The binder covers a largely helical surface of ATP synthase subunit E from Anaerococcus, where nonpolar side chains lie among charged ones, next to a patch of strand and loop. All structures and effects on binding described here are computed estimates, not measurements.

Target sequence: MNNLDLILQSIKDKANKEENQILEAAKAEAKTILEDMNKKAKAEAEKITADAKKEAELILSNEKVSAKRQARDIIISGKNEVIDDVIKRLEYHLKKMDANSYKKYVLNTIKNSQIKRGEVLLEESFKDIFTYKEMENFTIIDESVDEGFIVRDGKVEYDNRFSSLIKYKIDDIKKQISDSLFK

Starting binder, a 67-residue minibinder: DSSSLSPAEFRAVVIIVMALSPGASKEDKKELKKLVEEAKESGGDEEVVEKIFKLIVKVFIDNSSLQ

Folding the sequences together gives this model.
Amino acid sequence: MNNLDLILQSIKDKANKEENQILEAAKAEAKTILEDMNKKAKAEAEKITADAKKEAELILSNEKVSAKRQARDIIISGKNEVIDDVIKRLEYHLKKMDANSYKKYVLNTIKNSQIKRGEVLLEESFKDIFTYKEMENFTIIDESVDEGFIVRDGKVEYDNRFSSLIKYKIDDIKKQISDSLFK
Amino acid sequence: DSSSLSPAEFRAVVIIVMALSPGASKEDKKELKKLVEEAKESGGDEEVVEKIFKLIVKVFIDNSSLQ
């Protein structure tokens, strides 16, 4: 083996070493790129899943709140329907008052008041059931009402029609019922 | 005409009577409570319900005043 052969082998060995270093560096870089891509893909998939779970939890929470509000609205509507039905039954019984009950109502109402005189508007069917002494100081006039009675004392009108009296009380009635529905 | 009252309607009747008749006599309040319990036990018997509303009308008449 001459000196030229030794020099050529040394050049070849150096070239092979540099080639192997380039290949190993390329392999290491490719491995790093793959590992980084896999890590990013995994993190993104976990984020998508976590965000979807968070959104699902928010939707369920909002639906719970909405359902509670709807249940409350149904309960309130049902309570108001019961109140209105009982009030309608009460008005029916008041309007079906017989002559004796109607007379008692008018006379007791006037007795319990401070009004001592005036014009009285009665239900048409009951204008003739009162004696002169019972309605002393009051004038039964031709104008009539469909229910209950009205007293006029000059410019002041006292409206004692059944629906008017209930309407005046309705807000107080609804408040007491609302306060008491828990038992 | 009137049908039987539901349990919720019985409760509302008691409340409405108490609201309309703060001056109702002790005897009338006692009779109302009795009739309401009788109606509950009978499942809203029409005769008992009619008595309840007649008592309500009586209390209304006895305690009414102008306006």

Replaced residues always belong to the binder, and the partners they touch belong to the target. Each mutant is built on the best design so far and compared with it.

R11Y replaces a first-helix arginine that lies against Leu181. The variant shows essentially unchanged predicted binding and is not kept. Tyrosine finds no stable partner, suggesting that the arginine's contact contributes little.

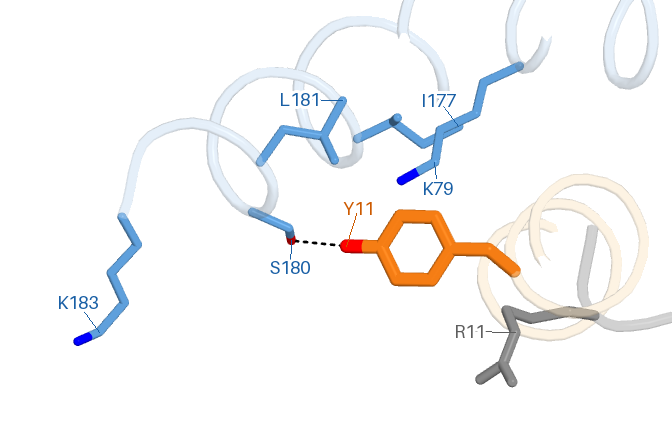
R11Y near target Ile177, Ser180 and Leu181, with the old side chain gray, the new one orange and target residues blue. Throughout, dashed lines are the polar contacts of just the one model drawn; the discussion ignores those that don't recur across predictions.

In V13W/V49Y/I61H, the original Val13 touches Val86, Val49 grazes Arg89, and Ile61 rests on Met97, Ser101, Lys104 and Tyr105. Predicted binding worsens. Trp13 reaches Arg89, Leu90 and His93, Tyr49 has no lasting contact, and His61 leaves Met97 and Lys104. Crowding by the larger rings or poorer nonpolar packing could be responsible.

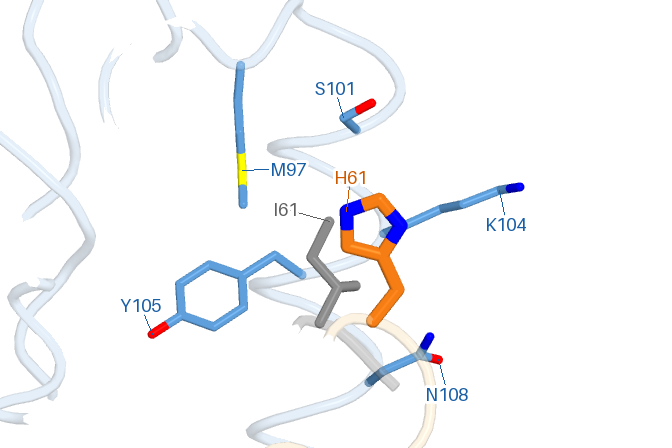
I61H with target Met97, Ser101, Lys104, Tyr105 and Asn108.

V17T alters a first-helix valine with no stable target contact. With it, we see tighter predicted binding, and it is carried forward. Threonine also stays off the target, although binder Ala8 now meets Val82 and binder Leu20 meets Ile166. The effect is presumably indirect, perhaps a change in how the helix sits.

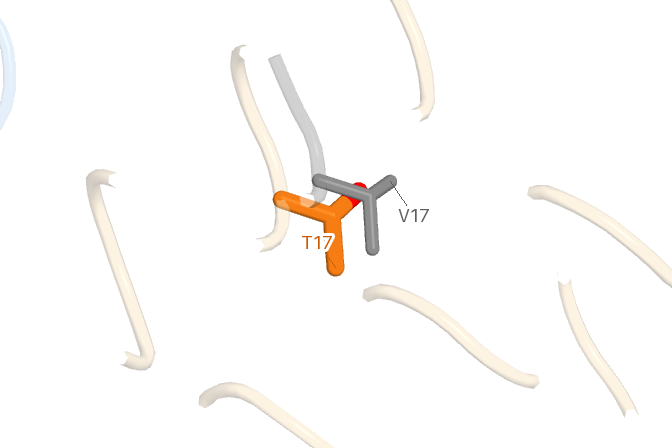
V17T, with no target residue near enough to be drawn.

A19T/K40I/I61V changes Ala19, which touches Ile173; Lys40, off the interface in the second helix; and Ile61, in its site by Met97 and Tyr105. The combination makes predicted binding stronger and is retained. Thr19 adds Asp172, while Ile40 remains off the target. Val61 keeps Met97, Lys104 and Tyr105, and its backbone hydrogen-bonds to Asn108. Threonine may suit a mixed polar and nonpolar site, but no replacement can be credited individually.

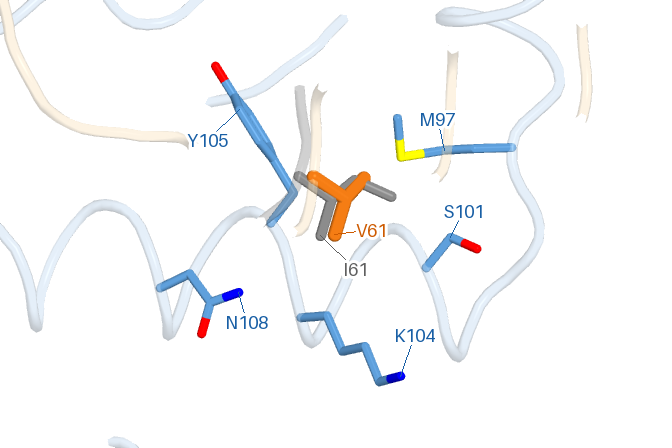
I61V with target Met97, Lys104, Tyr105 and Asn108.

L5M replaces a leucine in the N-terminal loop that only brushes Asp85 and Arg89. The variant shows about the same predicted binding and is set aside. Methionine settles against Arg89, but this peripheral contact seems to add little.

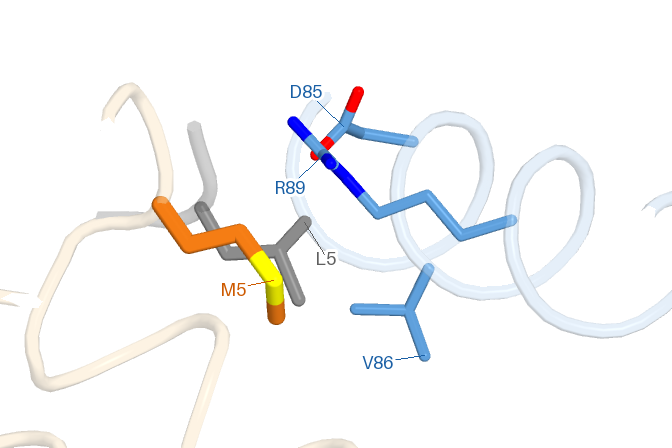
L5M beside target Asp85, Val86 and Arg89.

In D1S/E9Q/F53L, Asp1 originally touches Arg89, Glu9 lies along Val82, Asp85 and Val86, and third-helix Phe53 covers Arg89 and His93. Modelled binding worsens. Ser1 scarcely reaches Arg89, Gln9 hydrogen-bonds to Asp85, and Leu53 keeps only His93. Reduced packing around Arg89 is one possible cause.

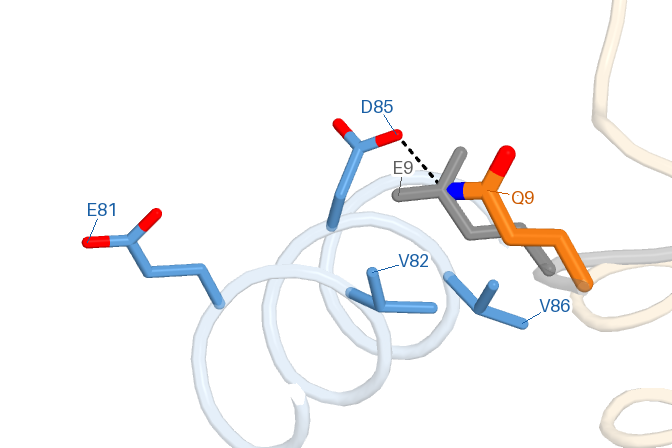
E9Q in the triple mutant, with target Glu81, Val82, Asp85 and Val86.

E9Q alone removes the negative charge that Glu9 holds close to Asp85. We see steady predicted binding, and the glutamate stays. The amide again hydrogen-bonds to Asp85, so trading apparent repulsion for a polar bond brings no clear benefit. The previous decline therefore probably involves D1S or F53L.

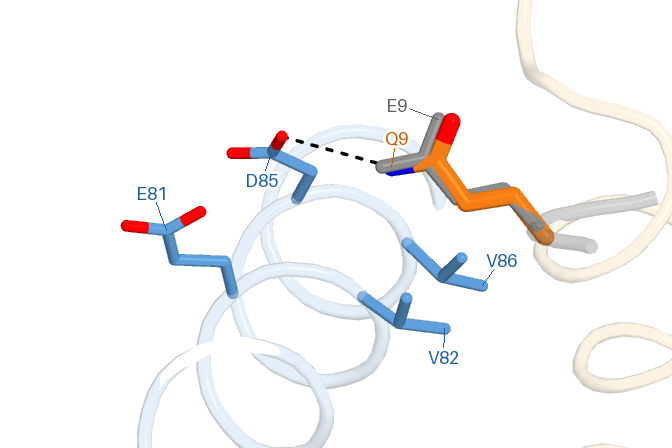
E9Q alone, with target Glu81, Val82, Asp85 and Val86.

E9N/V57A/L66N alters Glu9 again, along with Val57, on His93 and Met97, and C-terminal Leu66, on Thr109, Ser113, Ile115, Tyr158 and Asn160. It makes predicted binding much weaker. Asn9 hardly reaches its former partners, Ala57 touches His93 and Leu94, and Asn66 exchanges its whole site for a hydrogen bond to Asn112. Lost nonpolar packing plausibly outweighs new salt bridges from binder Glu46 and Glu50 to Arg89.

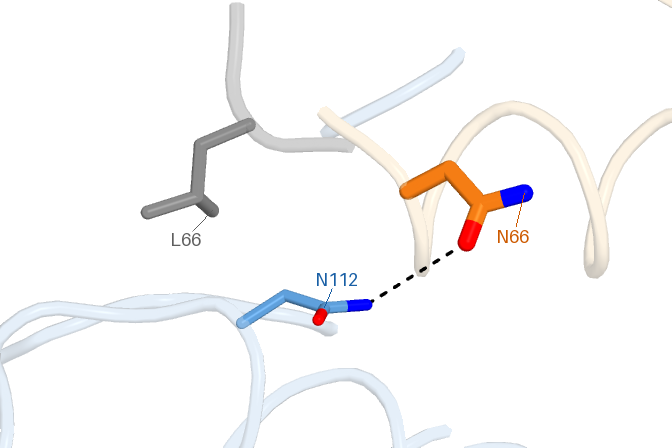
L66N with target Asn112, the old binder overlaid on the new pose.

F53L by itself takes away the ring lying on Arg89 and His93. The variant shows greatly reduced predicted binding. Leucine touches only His93, and binder Val13 and Val57 lose Val86 and His93, respectively. The broad aromatic face probably helps seat both helices. The contacts do not explain why D1S/E9Q/F53L suffers less.

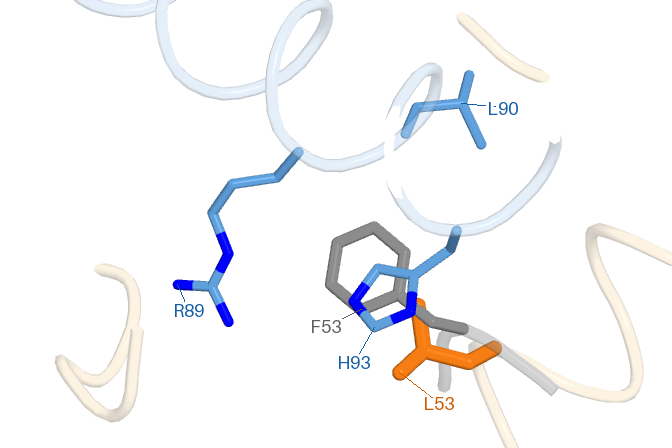
F53L with target Arg89, Leu90 and His93.

L5M/V13L/I16T involves Leu5, at the fringe of Asp85 and Arg89; Val13, on Val86; and Ile16, on Val86, Ile173 and Ile177. Predicted binding improves, and this becomes the best design so far. Met5 lies on Arg89, Leu13 keeps Val86, and Thr16 keeps Val86 and Ile173. Binder Ala12 gains Ile177 and binder Ile15 gains Leu181. Since L5M alone changes little, redistributed bulk at positions 13 and 16 may let the helix fit better.

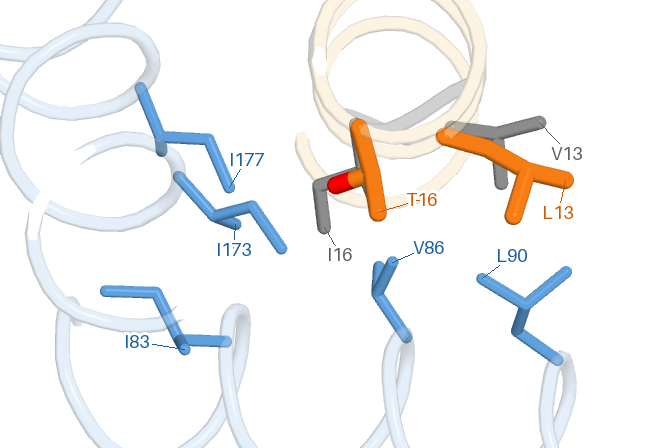
I16T and V13L with target Val86, Leu90, Ile173 and Ile177.

D28Q/F53L/S64G replaces Asp28, which is off the interface; Phe53, on Arg89 and His93; and Ser64, which touches Tyr105 and hydrogen-bonds to Thr109 and, through its backbone, Asn112. We see looser predicted binding. Gln28 has no stable partner, and Gly64 loses the serine's bonds. Leu53 keeps both partners here, so any cost at that position may reflect the missing ring more than simple loss of contact.

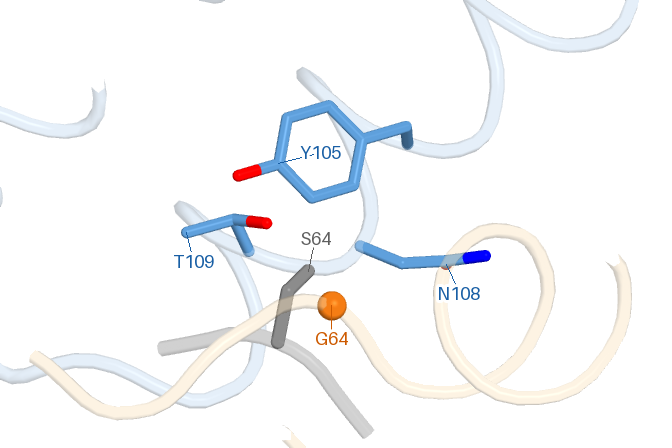
S64G with target Tyr105, Asn108 and Thr109.

L13F/V57R/V61T changes Leu13, on Val86; Val57, on His93 and Met97; and Val61, on Met97, Lys104 and Tyr105. It makes modelled binding weaker. Phe13 spreads onto Arg89 and Leu90, while binder Phe53 loses Arg89. Arg57 gives up His93, and Thr61 gives up Met97 and Lys104. The pattern resembles V13W/V49Y/I61H, hinting that a ring at 13 or a polar group at 61 fits poorly.

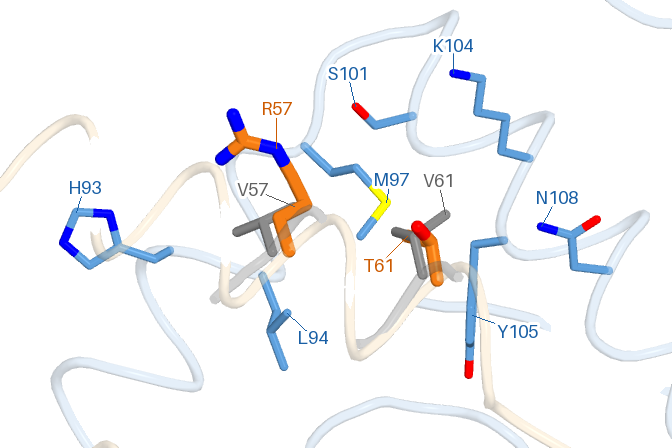
V61T and V57R with target His93, Met97, Lys104 and Tyr105.

R11F/I15M/L20V acts along the first helix, where Arg11 touches Leu181, Ile15 spans Gln176, Ile177, Ser180 and Leu181, and Leu20 meets Ile166, Lys169 and Ile173. The variant shows sharply reduced predicted binding. Phe11 adds Ile75, but Met15 retains only Ile177 and Val20 loses steady contact altogether. The helix likely loses its support on the target's C-terminal region.

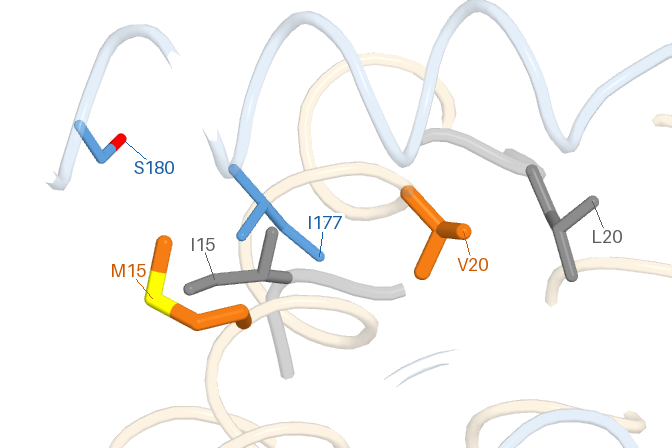
I15M and L20V with target Ile177 and Ser180, the old binder overlaid on the new pose.

In A8L/E9L/L66V, Ala8 originally skims Val82 and Leu181, Glu9 lies by Val82, Asp85 and Val86, and Leu66 occupies the site around Ile115, Phe149 and Tyr158. Predicted binding holds, and the mutant is not adopted. Leu8 contacts Val82, Leu181 and Phe182, Leu9 contacts Asp85, Val86 and Arg89, and Val66 loses only Phe149. Valine seems to preserve packing that asparagine does not, though gains and losses may cancel.

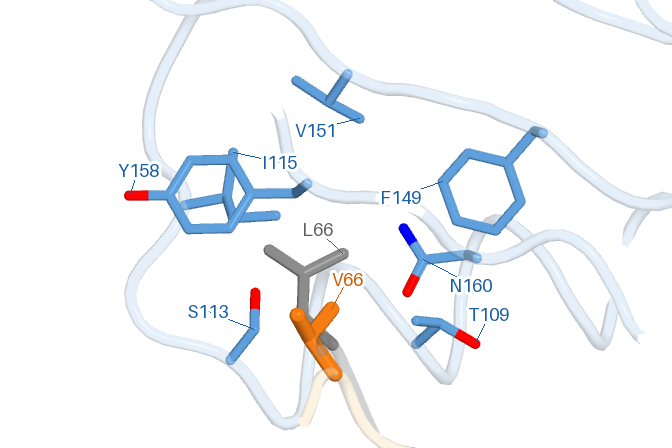
L66V with target Thr109, Ser113, Ile115, Phe149 and Tyr158.

A12I enlarges an alanine that touches Ile177. We see little change in predicted binding, and the alanine stays. Isoleucine also reaches Val86, but binder Thr16 loses that partner, so the added bulk may merely exchange one contact for another.

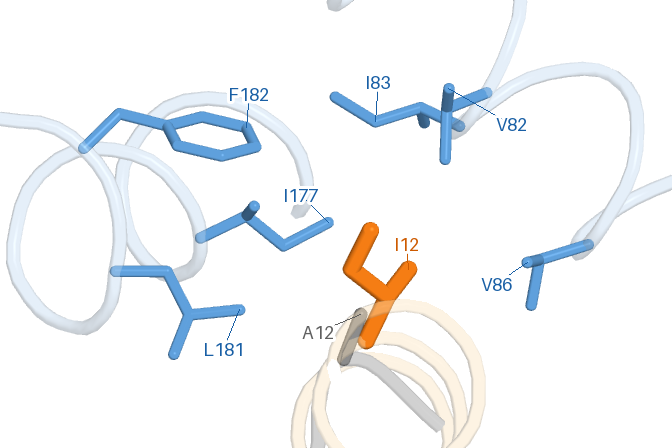
A12I with target Val82, Val86, Ile177 and Leu181.

The best design overall carries L5M/V13L/I16T/V17T/A19T/K40I/I61V. It is predicted to bind far better than the starting binder, with a confidently modelled interface.

Final sequence: DSSSMSPAEFRALVITTMTLSPGASKEDKKELKKLVEEAIESGGDEEVVEKIFKLIVKVFVDNSSLQ

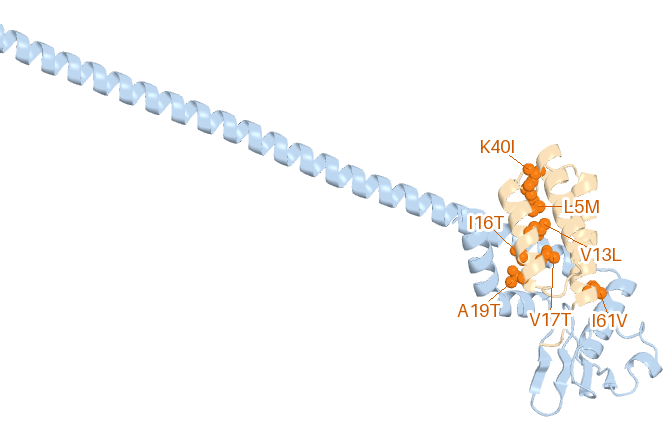
The final complex, with the target pale blue, the binder pale orange and side chains that differ from the start as orange spheres.

Against this target, the predictions favor two binder helices and a C-terminal tail, each with well-fitted packing. The clearest preference is for aromatic Phe53 over target Arg89 and His93. Nearby, the favored designs keep small nonpolar valines at 57 and 61, around target Met97, and Phe60, never varied, on target Leu94, Tyr105, Phe162 and Leu165. On the first helix, Leu13, Ile15, Thr16, Thr19 and Leu20 cover target Val86 and the face from Ile166 to Leu181, with Thr17 helping indirectly. In the tail, the predictions favor Ser64 bonding to target Thr109 and an aliphatic residue at 66 beside target Ile115 and Tyr158.

Leucine at 53 is best avoided. On the less certain evidence of combined mutants, so are rings at 13, a shorter side chain at 20, methionine at 15, glycine at 64, and polar residues at 57, 61 or 66. Extra contacts from positions 5 or 12, or removal of the charge at 9, bring no clear predicted gain alone.